# Side-chain replacements in a minibinder against a bacterial integrase

The target is a bacterial integrase, possibly a single domain of it: MTKAETERHLRGIYFEWIRENRDTSEKELSFHGYICHLPNFSAFRFGAARDYQQTAMWVREWNEQLGISS

The starting minibinder is: SEEEDEKKLIREDIRTLTRVLRKLVRKNNSGSEDGDHGGASARIKRLLRYAQRALQKVLDDGDEDALDKAIELLAKLIQMQ

Predicted complex (target, then binder):
């Protein structure tokens, strides 16, 4: 996958994941832990940043779009 | 510069992980558990110790593998709460 394809794919996963994880503390850490165990994790591309840093940046952006406080 | 931005992000990660670790330690040290004899409480305390060690290696050596390990351990600990 490209980075752009990874972002789009993970955004879809996050929007489903958050429905069942609204009360989960530390959503960045928890979501990153979740995607690390997906069977297709090795296909994800995060660009130049470390995978956690890029994932955390995307989650912050998506939380703003959803009106969710971290 | 890109290198300074990366180091700033790593320092922010360390601060966040340290805060999370302190919160989890406090949560799991509040009083005695009823008859827990090496079960979930003991496992949680071991993982907290491993996470603290990993963070210390990041602070001492800038070890990015230790940073990744700390992230993994803390995510697992949050899931176990």
């Amino acid at each position: 996958m490209t980075k752009a394809e990874t972002e789009r794919h993970l955004r879809g996963i996050y929007f489903e994941w958050i429905r069942e994880n609204r009360d989960t503390s530390e959503k960045e850490l928890s979501f990153h832990g979740y995607i690390c165990h997906l069977p297709n994790f090795s296909a994800f591309r995060f660009g130049a940043a470390r995978d956690y840093q890029q994932t955390a940046m995307w989650v912050r952006e998506w939380n703003e779009q959803l009106g969710i406080s971290s | 510069s890109e290198e300074e931005d990366e180091k700033k992000l790593i320092r922010e990660d360390i601060r966040t992980l340290t805060r999370v670790l302190r919160k989890l330690v406090r949560k799991n040290n509040s009083g005695s558990e009823d008859g827990d004899h090496g079960g979930a409480s003991a496992r949680i305390k071991r993982l907290l110790r491993y996470a603290q060690r990993a963070l210390q290696k990041v602070l001492d050596d800038g070890d990015e593998d230790a940073l990744d390990k700390a992230i993994e351990l803390l995510a697992k600990l949050i899931q176990m709460q």

All structures and binding effects described here are computed predictions, not measurements.

## Helix 1 and the target's R50, Y52 and Q53

The first trial is L9->M, in the binder's helix 1. Taken on its own, it appears binding-neutral in the prediction. Leucine only grazes the target's Q53, while the longer methionine lies against both Q53 and M57. The added contact brings no clear gain, and the starting design remains the parent, the best design so far, on which each trial is built.

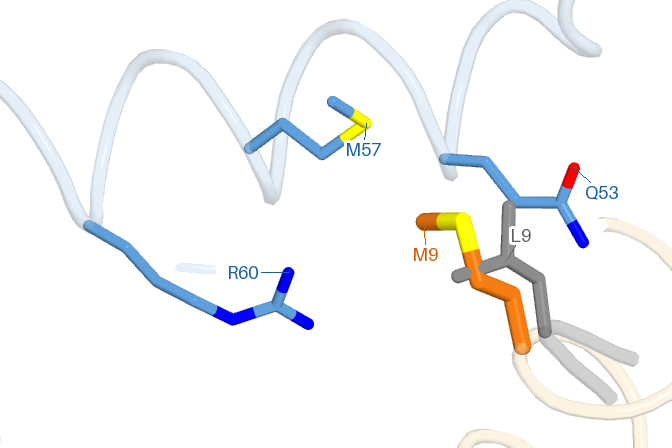
L9->M near target Q53, M57 and R60, with the old side chain gray, the new one orange and target residues blue. Throughout, dashed lines are the polar contacts of just the one model drawn; only those that persist from model to model count as bonds in the text.

D13->E, a turn further along, renders the binder stickier in the model. Aspartate rests against the target's Y52 and hydrogen-bonds to its Q53. Glutamate keeps both interactions and adds a salt bridge to the target's R50, probably because its extra methylene brings the negative charge within reach. This design becomes the parent.

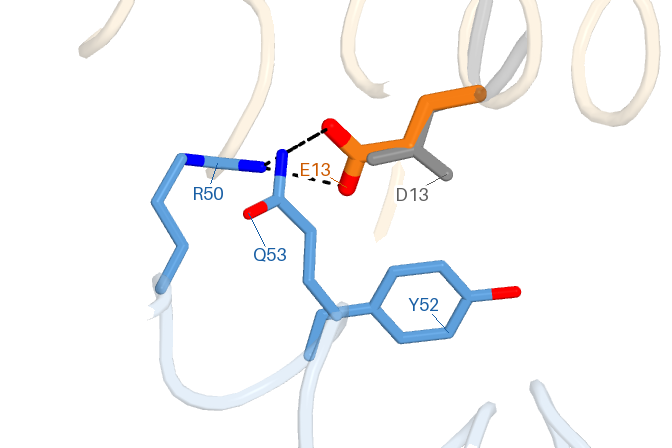
D13->E with target R50, Y52 and Q53.

The E13->I change seems to hurt predicted binding. Isoleucine still touches the target's Y52, but a hydrocarbon can form neither the salt bridge to R50 nor the hydrogen bond to Q53. Elsewhere on the binder, L67 loses contact with R50, and E64 gains a bridge to it that apparently cannot compensate. E13 stays.

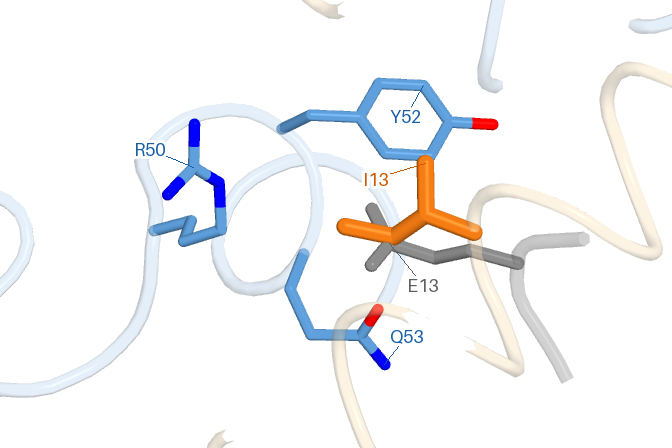
E13->I with target R50, Y52 and Q53.

On its own, I10->N appears to disfavor modelled binding. Isoleucine merely brushes the target's Q53, whereas asparagine hydrogen-bonds to it, so the contacts do not explain the loss. Asparagine's poorer fit to a helix may outweigh the new bond. The parent keeps I10.

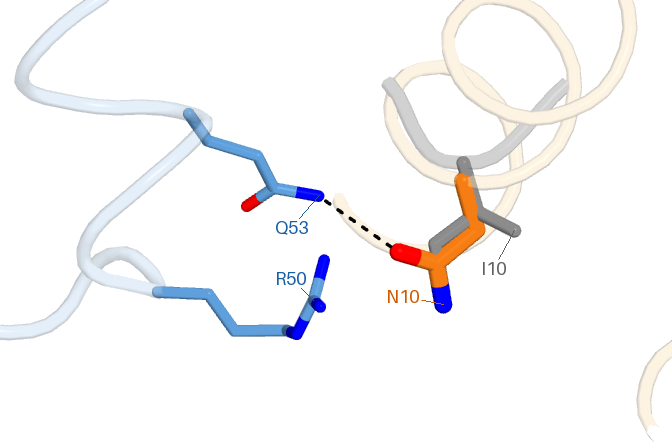
I10->N with target R50 and Q53.

Pairing E13->N with K23->Y makes the binder far less sticky in the prediction, and no reliable bound arrangement emerges. In the parent, E13 forms a salt bridge with the target's R50, and K23, further along helix 1, forms one with the target's E26. Both charges vanish at once, so the blame cannot be divided. Neither replacement is kept.

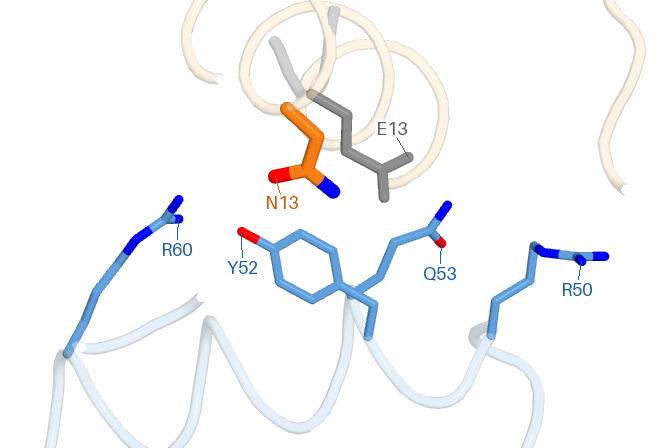
E13->N with target R50, Y52, Q53 and R60.

The E13->K change seems to hurt badly, leaving the model unable to place the binder with confidence. Lysine puts a positive charge where glutamate paired with the target's positive R50, plausibly turning attraction into repulsion. The parent is unchanged.

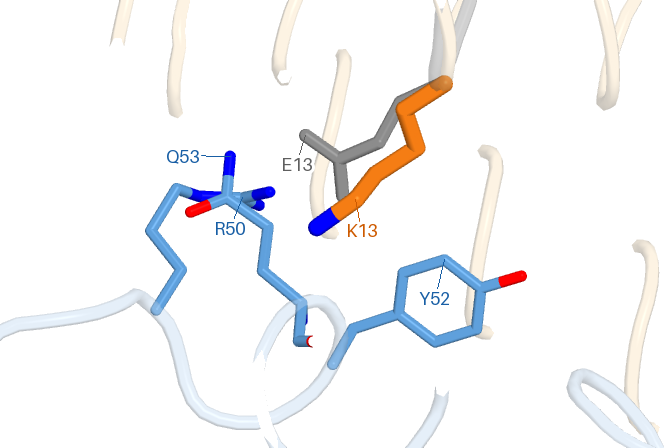
E13->K, laid onto the parent's pose, with target R50, Y52 and Q53.

By itself, E6->P is predicted to be binding-neutral. Glutamate only skims the target's R50 and Q53, and proline makes no lasting contact, while the binder's E64 picks up a bridge to R50. Proline usually disrupts helices, but may be tolerated this close to the start of one. It is not carried forward.

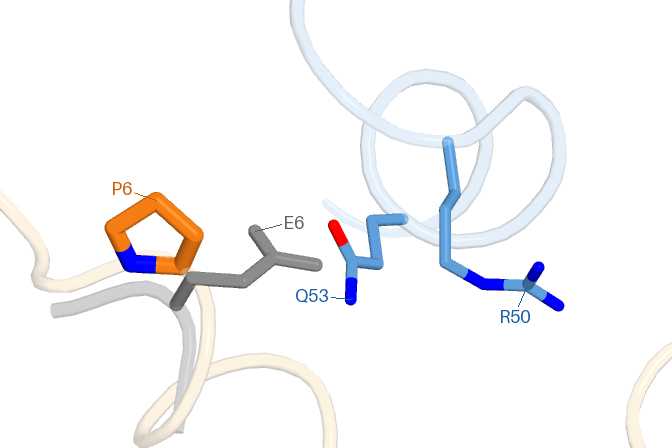
E6->P with target R50 and Q53.

## Helices 1 and 3 around the target's E26 and L29

Together, V20->T and K23->P render the modelled binder much less sticky. Threonine, similar in shape to valine, still sits against the target's E26 and L29, though it brings a hydroxyl to a partly nonpolar contact. Proline gives up lysine's salt bridge to E26 and, lacking a backbone NH, may distort this later stretch of helix 1. Proline is the likelier culprit, but the trial cannot separate them. Both are dropped.

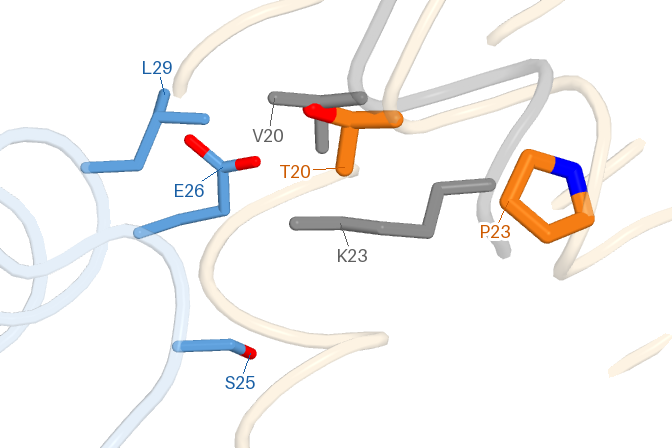
V20->T and K23->P with target S25, E26 and L29.

The L17->K change seems to do severe harm, and the prediction yields no dependable complex. The binder's L17 lies against the target's L29 in a hydrophobic contact. Burying a charged amine there would cost it its surrounding water, a likely reason for the result. L17 stays.

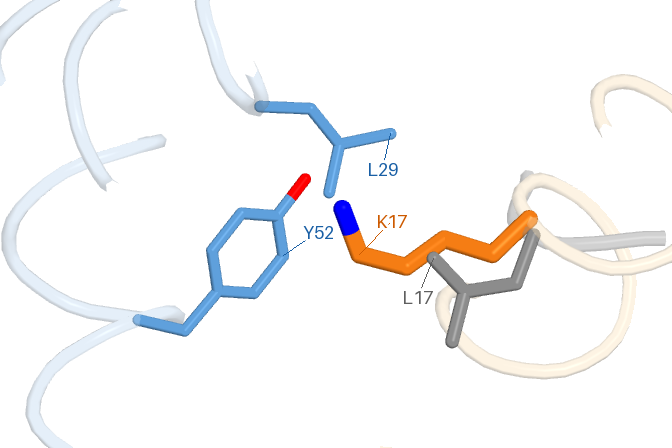
L17->K, laid onto the parent's pose, with target L29 and Y52.

Taken together, E6->R in helix 1 and A75->V in helix 3 appear to favor predicted binding. Position 6 stays peripheral, now brushing the target's A48 and R50 instead of R50 and Q53. At position 75, alanine hardly reaches the target's L29 and G33, while valine fits against both. Glycine has no side chain, so it plausibly leaves a hollow for valine to fill. The binder's E13 also settles against R50, and its E64 gains a salt bridge there. Neither replacement is tested alone, so the credit is shared, and both enter the new parent.

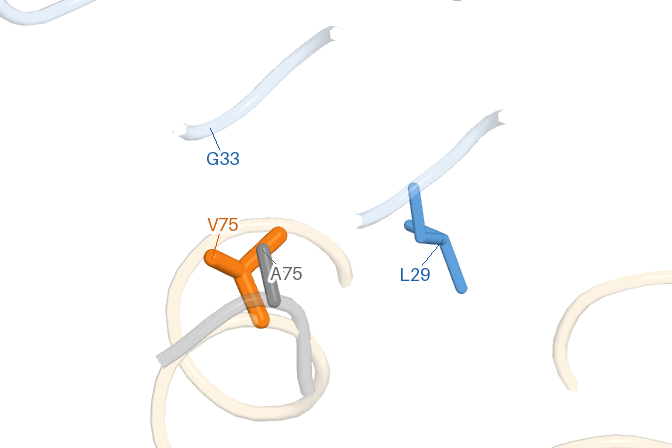
A75->V with target L29 and G33.

Combining V20->A with K23->R leaves the binder about as sticky as the parent in the model. Alanine retains only a faint touch on the target's E26 and L29, while arginine preserves lysine's salt bridge to E26. The binder's L74 comes into contact with L29, perhaps offsetting the smaller side chain. The parent keeps V20 and K23.

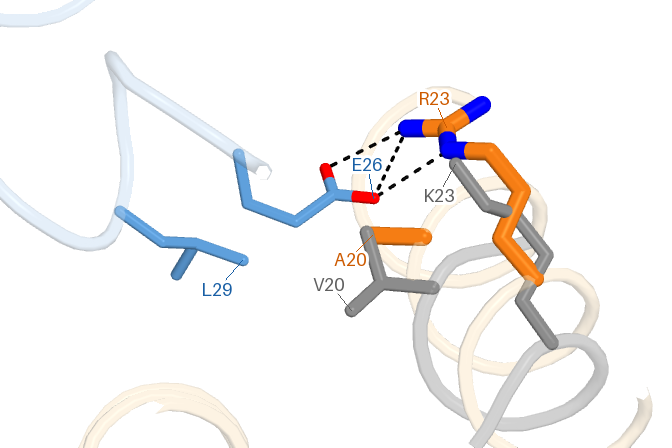
V20->A and K23->R with target E26 and L29.

## The target's R50 and the contacts flanking it

The combined E12->D and E13->R change seems to hurt greatly, with no trustworthy binding mode predicted. E12 has no stable partner on the target, whereas E13 bridges to R50 and lies against Y52 and Q53. Charge reversal at position 13 is the probable cause, since lysine alone has a similar effect, although D12 may contribute. Neither is retained.

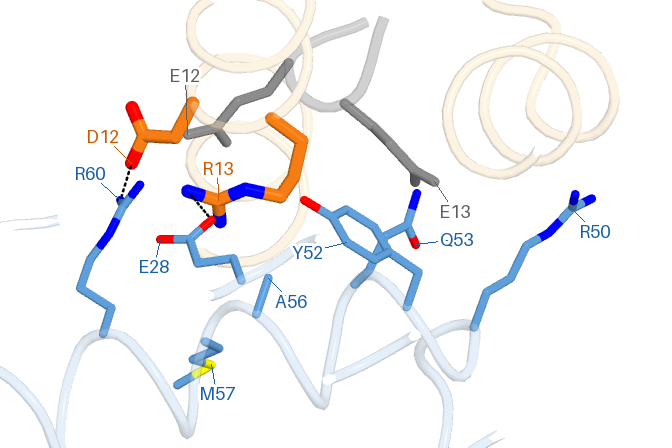
E12->D and E13->R with target residues including R50, Y52 and Q53.

Taken alone, E64->F in helix 3 appears to disfavor binding in the model. Glutamate forms a salt bridge with the target's R50. An aromatic ring can stack against arginine, but this phenylalanine scarcely reaches it, so the bridge seems to be lost for little in return. E64 stays.

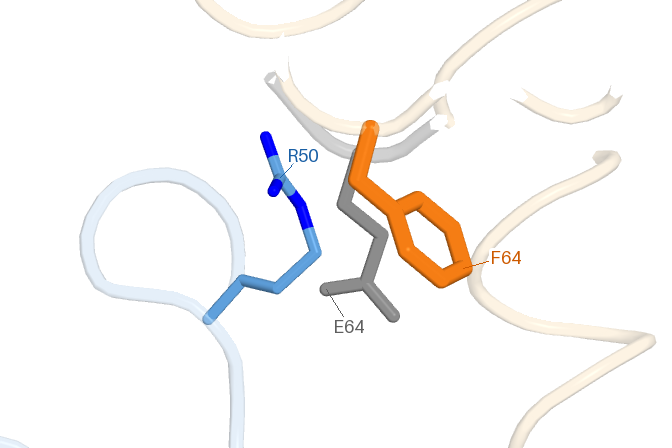
E64->F with target R50.

E13->V with I71->L is predicted to render the binder far less sticky, and its position on the target becomes uncertain. Valine removes the charge that pairs with the target's R50. Leucine, though as hydrophobic as isoleucine, changes the shape of a helix 3 side chain that meets the target's L29 and Y52. The earlier setback with E13->I implicates position 13, but the share due to L71 is unknown. Both are discarded.

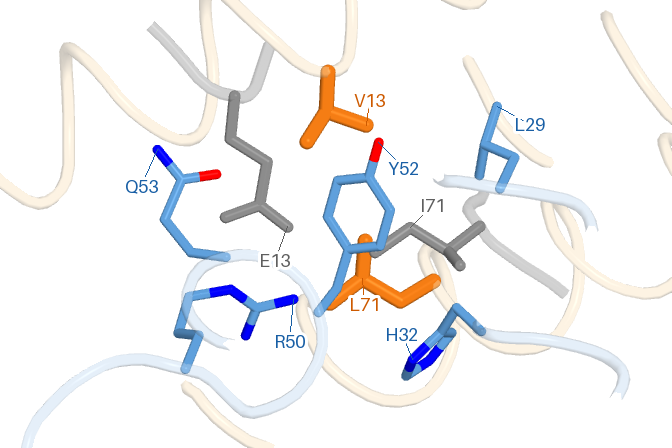
E13->V and I71->L, laid onto the parent's pose, with target L29, H32, R50, Y52 and Q53.

The joint R6->A and E64->Y change seems to hurt predicted binding. Alanine gives up arginine's light touch on the target's A48 and R50. Tyrosine trades the salt bridge to R50 for a glancing contact, and the binder's E13 no longer nestles against that arginine. The resemblance to E64->F suggests the lost charge matters, without clearing A6. The parent stands.

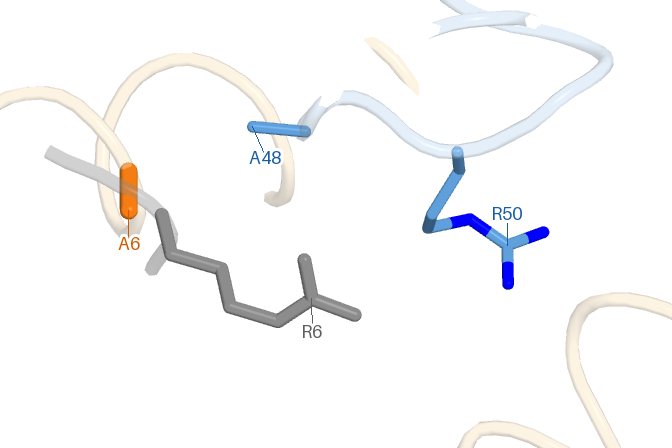
R6->A with target A48 and R50.

As a pair, E64->D and D68->Y appear to strongly disfavor modelled binding. Both original helix 3 residues form salt bridges with the target's R50. D64 keeps its bridge, but Y68 instead contacts and hydrogen-bonds to the target's D51, and the binder's L67 loses touch with R50. This weaker grip on R50 may explain the drop, though neither replacement is isolated. Neither is kept.

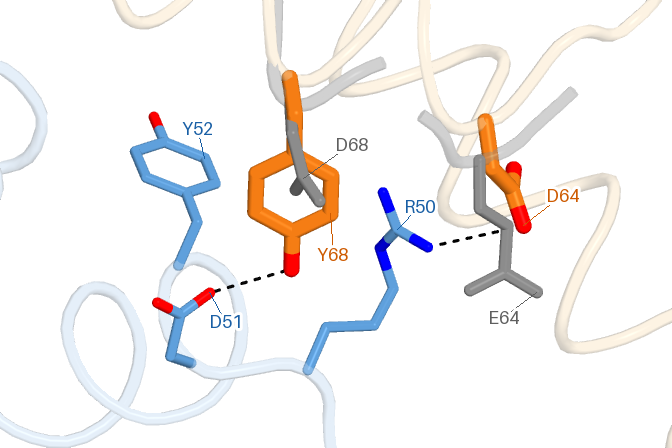
E64->D and D68->Y with target R50, D51 and Y52.

## Nonpolar positions along helix 3

I78->T renders the binder less sticky in the prediction. Isoleucine, near the end of helix 3, spans the target's E26 and L29. The smaller, more polar threonine reaches only E26, and uncovering part of L29 probably accounts for the loss. I78 stays.

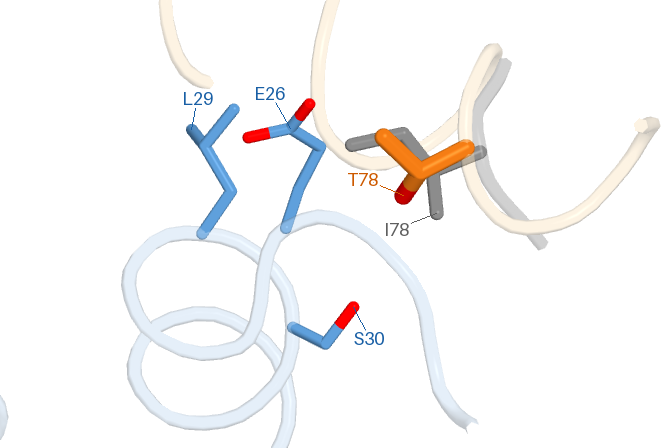
I78->T with target E26, L29 and S30.

The L67->Y change seems to hurt in the model. Leucine rests against the target's R50, and tyrosine keeps that contact while extending to Q53. However, the binder's E13 loses its salt bridge and packing with R50, along with its contact with Y52. The larger ring apparently crowds out a more valuable neighbor, and L67 is retained.

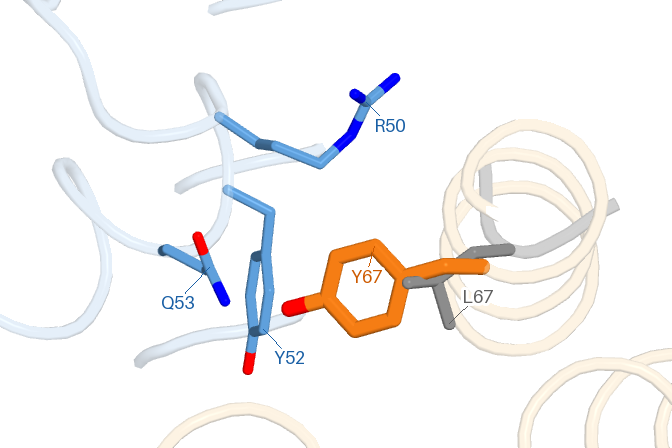
L67->Y with target R50, Y52 and Q53.

## The whole interface

The best design overall carries E6->R, D13->E and A75->V. It is predicted to bind far better than the starting design, through a confidently modelled interface.

Its sequence is: SEEEDRKKLIREEIRTLTRVLRKLVRKNNSGSEDGDHGGASARIKRLLRYAQRALQKVLDDGDEDALDKAIELLVKLIQMQ

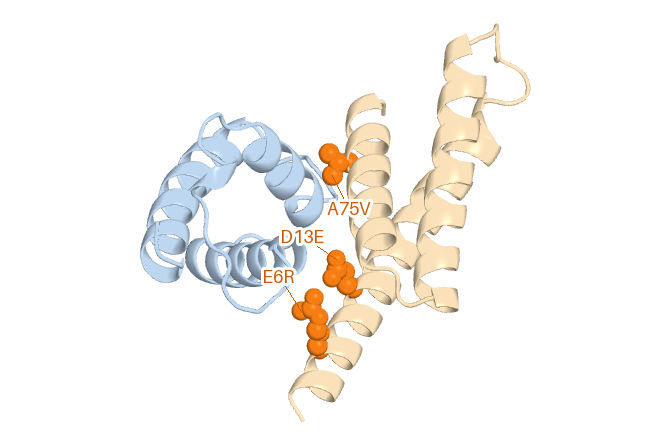
The final complex, with the target pale blue, the binder pale orange and the side chains that differ from the start as orange spheres.

The predictions favor acidic side chains around the target's R50, supplied by binder positions 13, 64 and 68. Glutamate is the best residue tried at position 13, where it reaches R50 while lying against the target's Y52 and Q53. The binder's I10 and L67 add nonpolar contact with R50.

Around the target's L29, the predictions favor hydrophobic side chains: the binder's L17, V20, I71, V75 and I78, with I71 also meeting the target's Y52 and V75 covering its G33. Beside this patch, a positive charge at binder position 23 pairs with the target's E26, and either lysine or arginine can form that bridge. Binder positions 6 and 9 seem more forgiving.

The models argue against a positive or nonpolar residue at binder position 13, asparagine at 10, aromatic rings at 64 and 67, lysine at 17 and threonine at 78. Tyrosine at 68 and proline at 23 are also suspect, though each is tested only alongside another replacement. An added contact is not enough by itself: the predictions favor those that leave the salt bridges to R50 and the hydrophobic cover over L29 intact.